A lone tryptophan sits among the tyrosines and phenylalanines of a helix in HypC/HupF, a bacterial hydrogenase assembly chaperone. That aromatic stretch, along with an aspartate and a neighboring patch of strand, is the site for a 77-residue minibinder. Nothing here is measured in a lab: structures and binding effects alike are computational predictions.

The target: MCLAIPAKIIKINKNVAEIESLGVKKEVDISLTPEAKVGNFVIVHAGFAIQIINEEDATFIQNYWKKYFYEGKN

The starting binder: SMYIRRLAERIVRRMARVSPRMARQAKRLLREVVKRGEEDPEAAEEFLEELDDHAERHDSRSSTAAVIGAIEAFLAQ

Co-folded model of the target and the binder:
């Protein structure tokens, strides 16, 4: 469902990772990205991490979500 | 407009050098951005110029995924 908001991996146990985005934690399957490590950012689709992205790219995406959905925070 | 379409096509071409699958996904989404550019060309132009700059400067799978994520945010508004 929510495809565009990257999340940071904070814990890994086998093929399941705990991720955090915007203060919310949830679990995702990382079997499609087996090289994922704690501290990496990932794009999530349908309960799966589908792409590892770096922090700069995560910030790029996050800034658009903030711009479009958090207007007026200034 | 022709400018908006040219920007979208250039972005897709750059992404295709990294991942043809991601480029096809972006192409489908960018059709909707182009459509919005018929109603709000300034917003679409500004957004696409920023994407084009990012795609030009970065040619990794990470940056390609980030471009798709940004398009999804633009369309979700």

The binder meets the target with its third and fourth helices. Each variant below mutates the incumbent, meaning the best binder so far, and its mutations carry forward only if it ranks higher.

Should G to D at position 69 be considered a gain-of-binding variant? No, it is predicted to lose binding. G69, on the binder's fourth helix, only grazes the target's A4, I61 and W65. The variant has no reliable bound structure, but aspartate plausibly suffers from bringing a charge into these greasy surroundings.

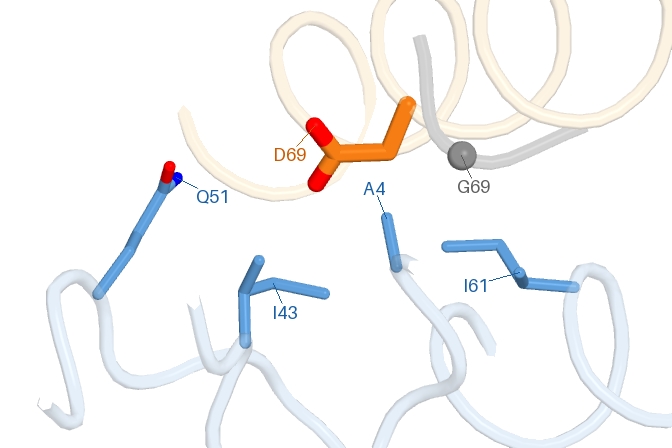
G to D at position 69, with the old side chain in gray, the new one in orange and the target's A4, I43, Q51 and I61 in blue. Throughout, dashed lines are the polar contacts of just the one model drawn; the text goes by what most predictions agree on, which may be fewer bonds.

Is E to D at position 46, together with E to V at position 72, harmful or helpful? Harmful, the prediction suggests. Both glutamates lie at the fringe of the interface, E46 on the third helix near the target's K67, and E72 on the fourth near its L3 and A4. Such faint contacts don't explain the loss, and neither mutation can be singled out.

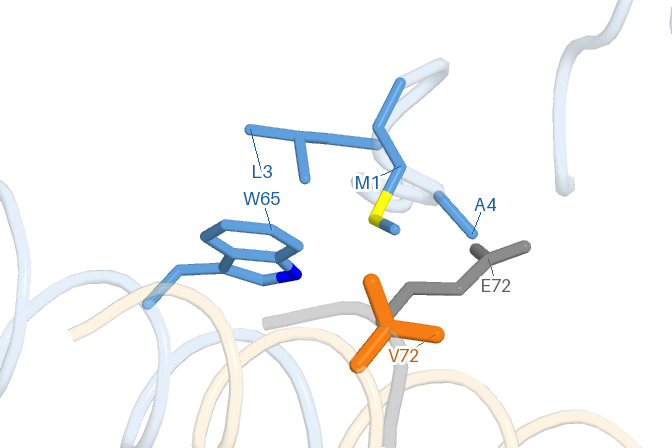
E to V at position 72, beside the target's M1, L3, A4 and W65.

In the computational model, do S to Y at position 63 and A to G at position 66 tighten or loosen the complex? They loosen it greatly. On the incumbent's fourth helix, the backbone of S63 hydrogen-bonds to the target's D57, while A66 rests against D57 and I61. The variant's placement is uncertain. Tyrosine may crowd a close approach, and glycine both removes a packing methyl group and tends to destabilize helices.

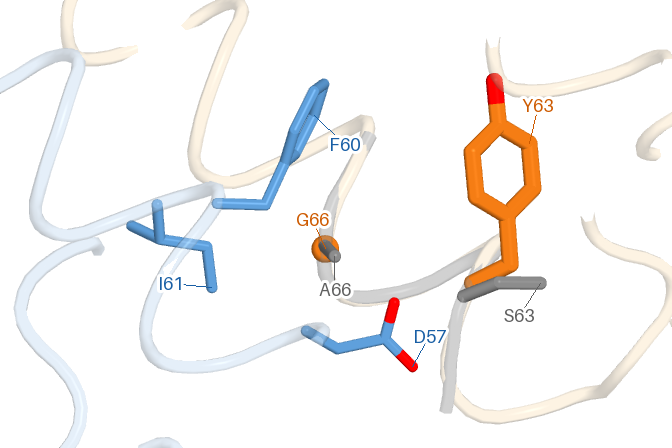
S to Y at position 63 and A to G at position 66, laid onto the incumbent's pose beside the target's D57, F60 and I61.

Is G to I at position 69 likely to make the binder stickier toward the target? No, it is predicted to be less sticky. Isoleucine should suit the target's nonpolar A4, I61 and W65, yet no convincing complex emerges. With both a charged and a greasy replacement losing, lack of room looks like the shared problem.

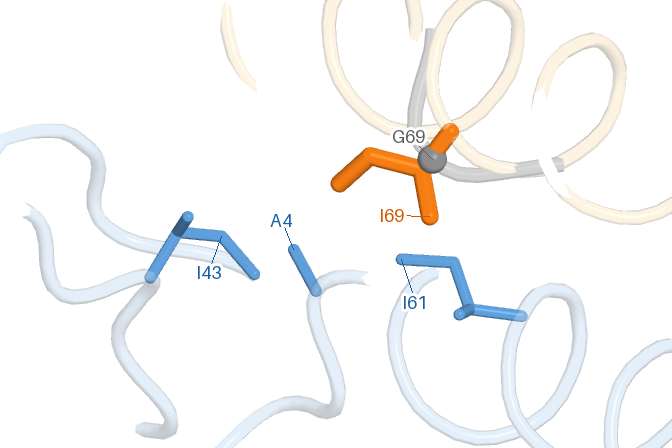
G to I at position 69, near the target's A4, I43 and I61.

Does H to L at position 54, with A to I at position 70, count as a gain-of-binding variant? No, it loses binding in the model. The binder's H54, on the third helix, hydrogen-bonds to the target's D57 and leans on F60, while A70, on the fourth, nestles against the target's F60 and Y64. Leucine cannot supply that hydrogen bond, and isoleucine may be too bulky beside the rings. Without a dependable structure, either could be responsible.

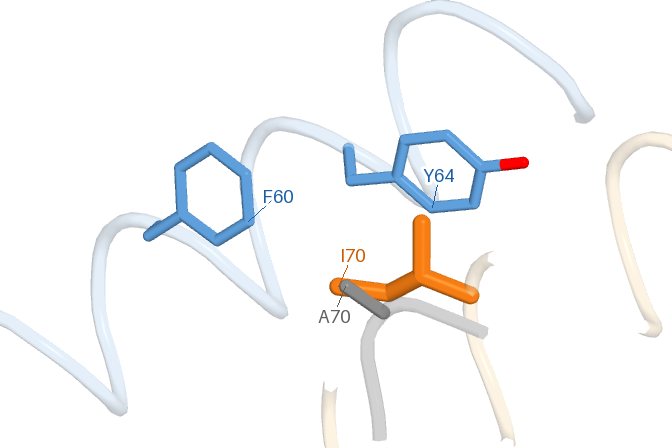
A to I at position 70, with the target's F60 and Y64.

Is pairing E to K at position 50 with G to W at position 69 harmful or helpful? Harmful, by the calculation, which finds no settled way to dock the variant. E50, on the binder's third helix, hydrogen-bonds to the target's Y64, and lysine cannot accept a hydrogen bond as glutamate can. Tryptophan, meanwhile, puts the largest side chain where space already seems short.

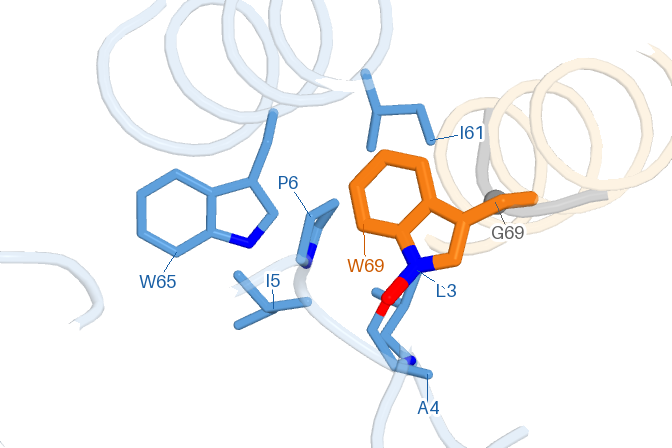
G to W at position 69, among the target's L3, A4, I5, P6, I61 and W65.

Do E to Q at position 46 and S to L at position 62 tighten or loosen the modelled complex? They loosen it sharply, leaving no trustworthy arrangement. The binder's E46 merely brushes the target's K67. Its S62, early in the fourth helix, is much busier, touching the target's I53 and hydrogen-bonding to D57 and the backbone of N54. The lost hydroxyl is the natural suspect, though this pair alone cannot prove it.

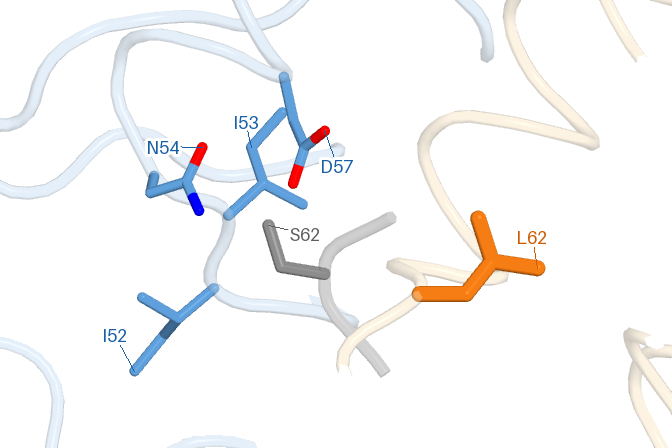
S to L at position 62, superimposed on the incumbent's pose with the target's I52, I53, N54 and D57.

Is E to L at position 50 likely to make the binder stickier? No, it is expected to be far less sticky. Leucine has no way to keep the glutamate's hydrogen bond to the target's Y64, and the model can no longer place the binder with confidence. This suggests that the tyrosine wants a polar partner here, however greasy its ring.

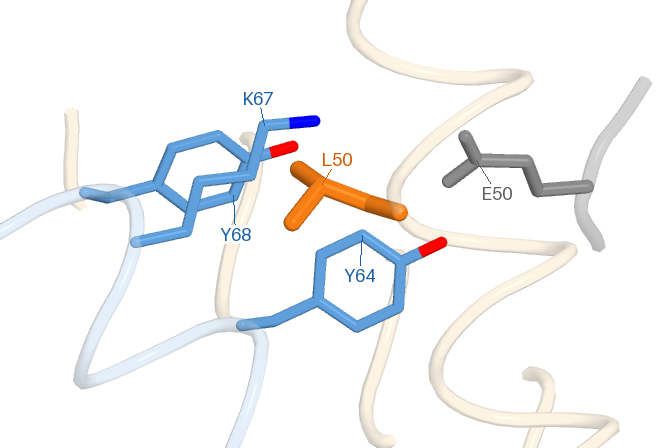
E to L at position 50, set onto the incumbent's pose near the target's Y64, K67 and Y68.

Should R to E at position 61, plus G to I at position 69, be considered a gain in binding? No, predicted binding falls. The charge reversal affects a fourth-helix residue that only skims the target's Q51, and the resulting geometry is unclear. Isoleucine at 69 already loses by itself, and the added mutation does not rescue it.

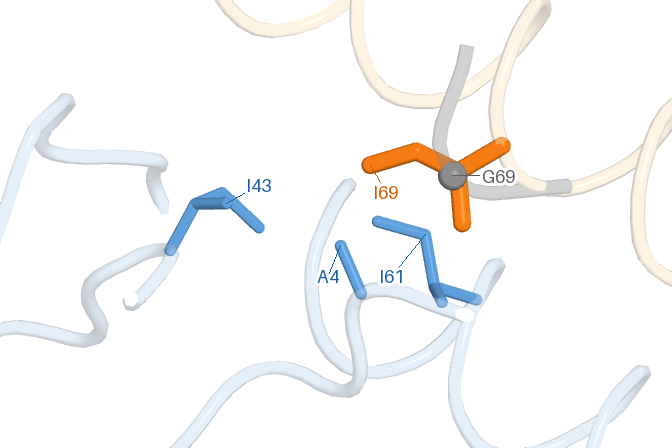
G to I at position 69, shown with the target's A4, I43 and I61.

Is A to T at position 65 harmful or helpful? Helpful, and by a large predicted margin. On the binder's fourth helix, A65 hardly reaches the target's Q51 and I53. Threonine packs against both, extends to I43 and hydrogen-bonds to Q51. Elsewhere, the binder's H58 gains a hydrogen bond to the target's E56.

Threonine carries a methyl and a hydroxyl, which seems a good match for a strand surface of isoleucines and glutamine. This variant becomes the incumbent, and T65 carries forward.

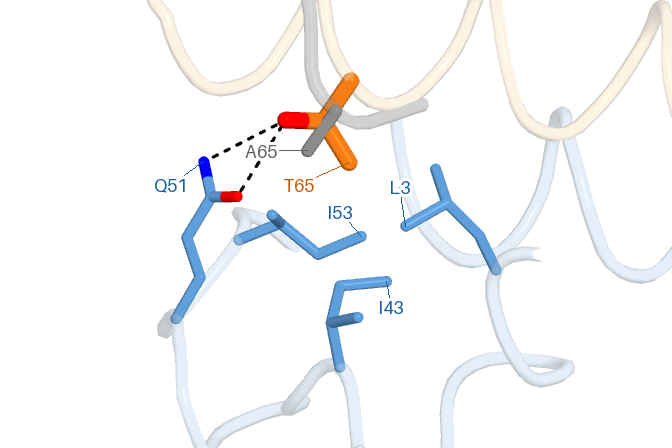
A to T at position 65, beside the target's L3, I43, Q51 and I53.

In the model, do R to Y at position 61 and S to A at position 62 tighten or loosen the complex? They loosen it severely, and its structure becomes uncertain. The binder's R61 has only a glancing contact with the target's Q51 to lose. Alanine at 62 removes the hydroxyl from a serine bonded to the target's N54 and D57, which is the likelier cost, although the tyrosine may contribute.

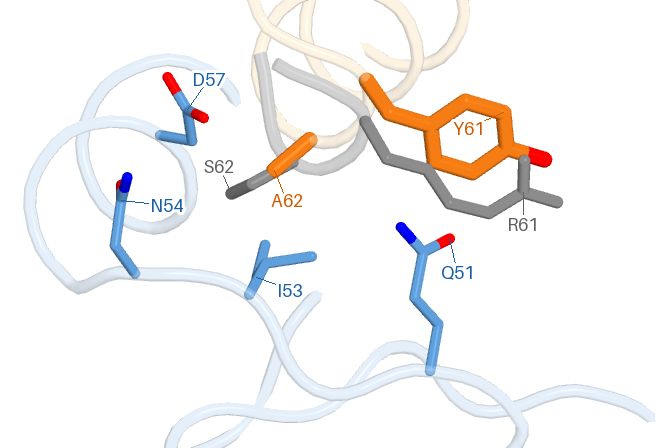
R to Y at position 61 and S to A at position 62, with the target's Q51, I53, N54 and D57.

Is S to K at position 62 likely to make the binder stickier? No, it is computed to be far less sticky. Lysine could in principle pair with the target's D57, but no credible complex appears. All the replacements of this serine accompany large losses, and this one does so alone, implying that the niche by the target's I53, N54 and D57 needs a short hydrogen-bonding side chain.

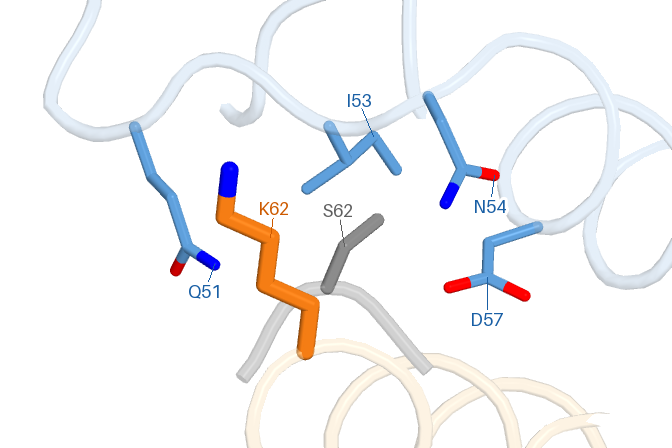
S to K at position 62, near the target's Q51, I53, N54 and D57.

Should A to V at position 70, with Q to S at position 77, be considered a gain-of-binding variant? No, it shows a large predicted loss. Valine keeps alanine's contacts with the target's F60 and Y64 and adds I61. At the binder's tip, however, Q77 lies against the target's Y68 and F69, whereas serine reaches only Y68. The binder's A73 also loses touch with Y68. Valine may wedge the helix outward, or the shorter serine may hold its end less well.

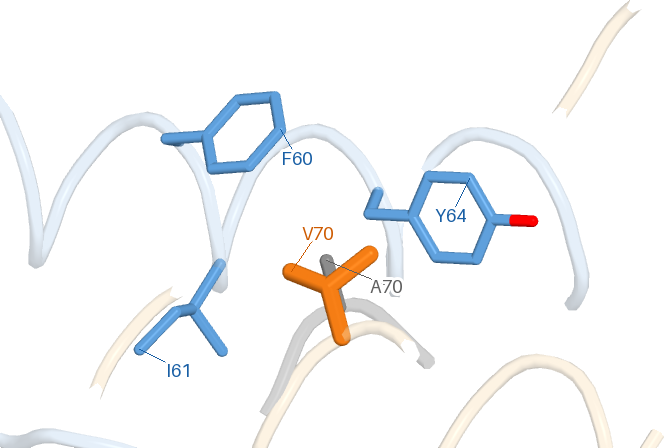
A to V at position 70, with the target's F60, I61 and Y64.

Is E to Q at position 46, on its own, harmful or helpful? Neither, apparently: predicted binding stays about the same, and the incumbent stands. Both side chains just brush the target's K67, so the charge seems to matter little. That points more firmly to leucine at 62 as the trouble in the earlier pairing.

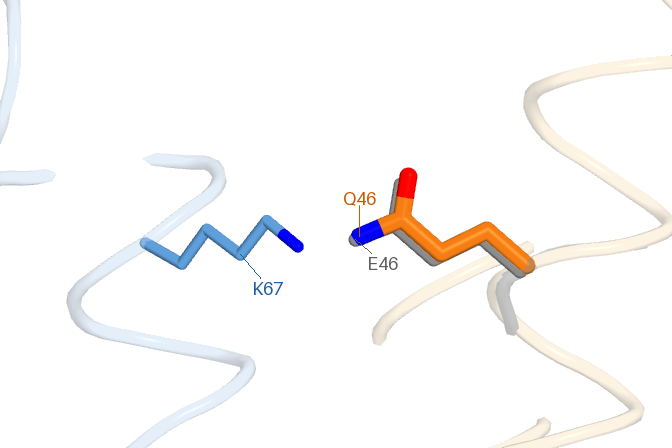
E to Q at position 46, next to the target's K67.

Does G to V at position 69 tighten or loosen the computed complex? It loosens it. Where glycine lightly meets the target's L3, I61 and W65, valine presses against A4 and I61. But the binder's T65 loses contact with the target's I53, and the binder's A73 parts from Y64 and W65. A side chain here seems to prop the surfaces apart, which would fit the losses with aspartate, isoleucine and tryptophan too.

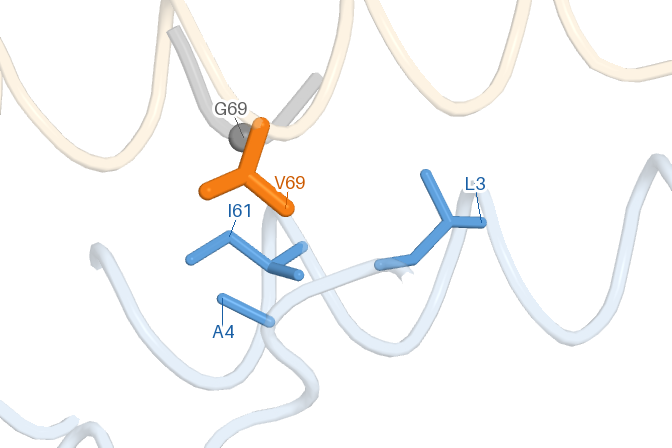
G to V at position 69, beside the target's L3, A4 and I61.

Are Q to E at position 25 and D to H at position 59 likely to make the binder stickier? Yes, it is predicted to be stickier. Q25, on the binder's second helix, scarcely meets the target's M1, and glutamate there makes no lasting contact. Position 59, in a binder loop, has none before or after. The contacts don't explain the gain, and neither mutation can take sole credit. Both join T65 in the new incumbent.

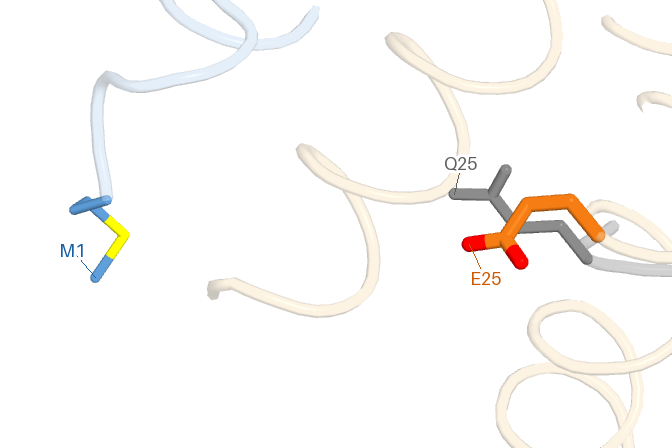
Q to E at position 25, with the target's M1.

Do S to R at position 63 and A to I at position 70 make a gain-of-binding variant? No, modelled binding drops steeply, with no well-defined complex. Both put bulk where the binder runs close to the target, at the backbone hydrogen bond to the target's D57 and against its F60 and Y64. Crowding would fit the earlier losses at these positions, though neither is ever mutated alone.

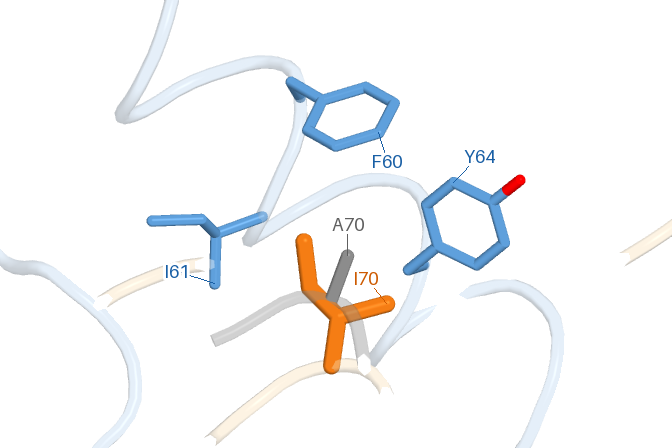
A to I at position 70, near the target's F60, I61 and Y64.

The best design overall combines A to T at position 65, Q to E at position 25 and D to H at position 59. It ranks far above the start, and its interface is predicted with confidence.

Its sequence: SMYIRRLAERIVRRMARVSPRMAREAKRLLREVVKRGEEDPEAAEEFLEELDDHAERHHSRSSTTAVIGAIEAFLAQ

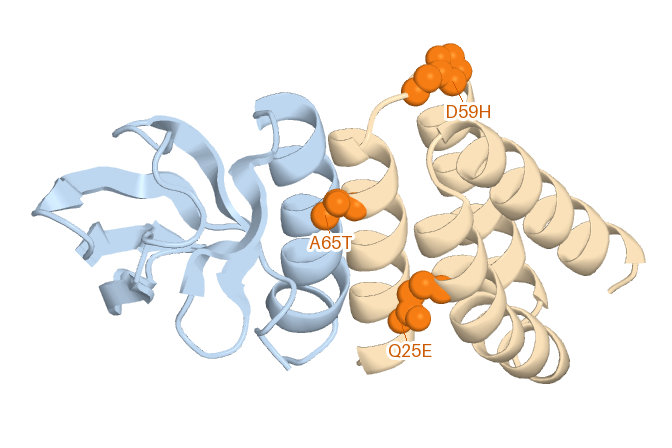
The whole final complex, with the target in pale blue, the binder in pale orange and the side chains that differ from the start as orange spheres.

So what does this target want? The predictions favor a binder helix that lies close against it, held by small polar side chains: serine at 62 for the target's D57 and N54 backbone, and threonine at 65 for its I43, Q51 and I53. From the neighboring helix, glutamate at 50 supplies a hydrogen bond to the target's Y64, and histidine at 54 supplies one to D57.

Along the close-fitting face, the favored binder stays small, with S63, G69 and alanines at 66, 70, 73 and 76. Its larger F47, L51, F74 and Q77 cover the target's F60, Y64 and Y68. The predictions argue against replacing the binder's S62 or E50, against adding a side chain at 69 and, more tentatively, against bulk at 63 or 70. Of the enlargements tried on this face, only threonine at 65 is predicted to pay off.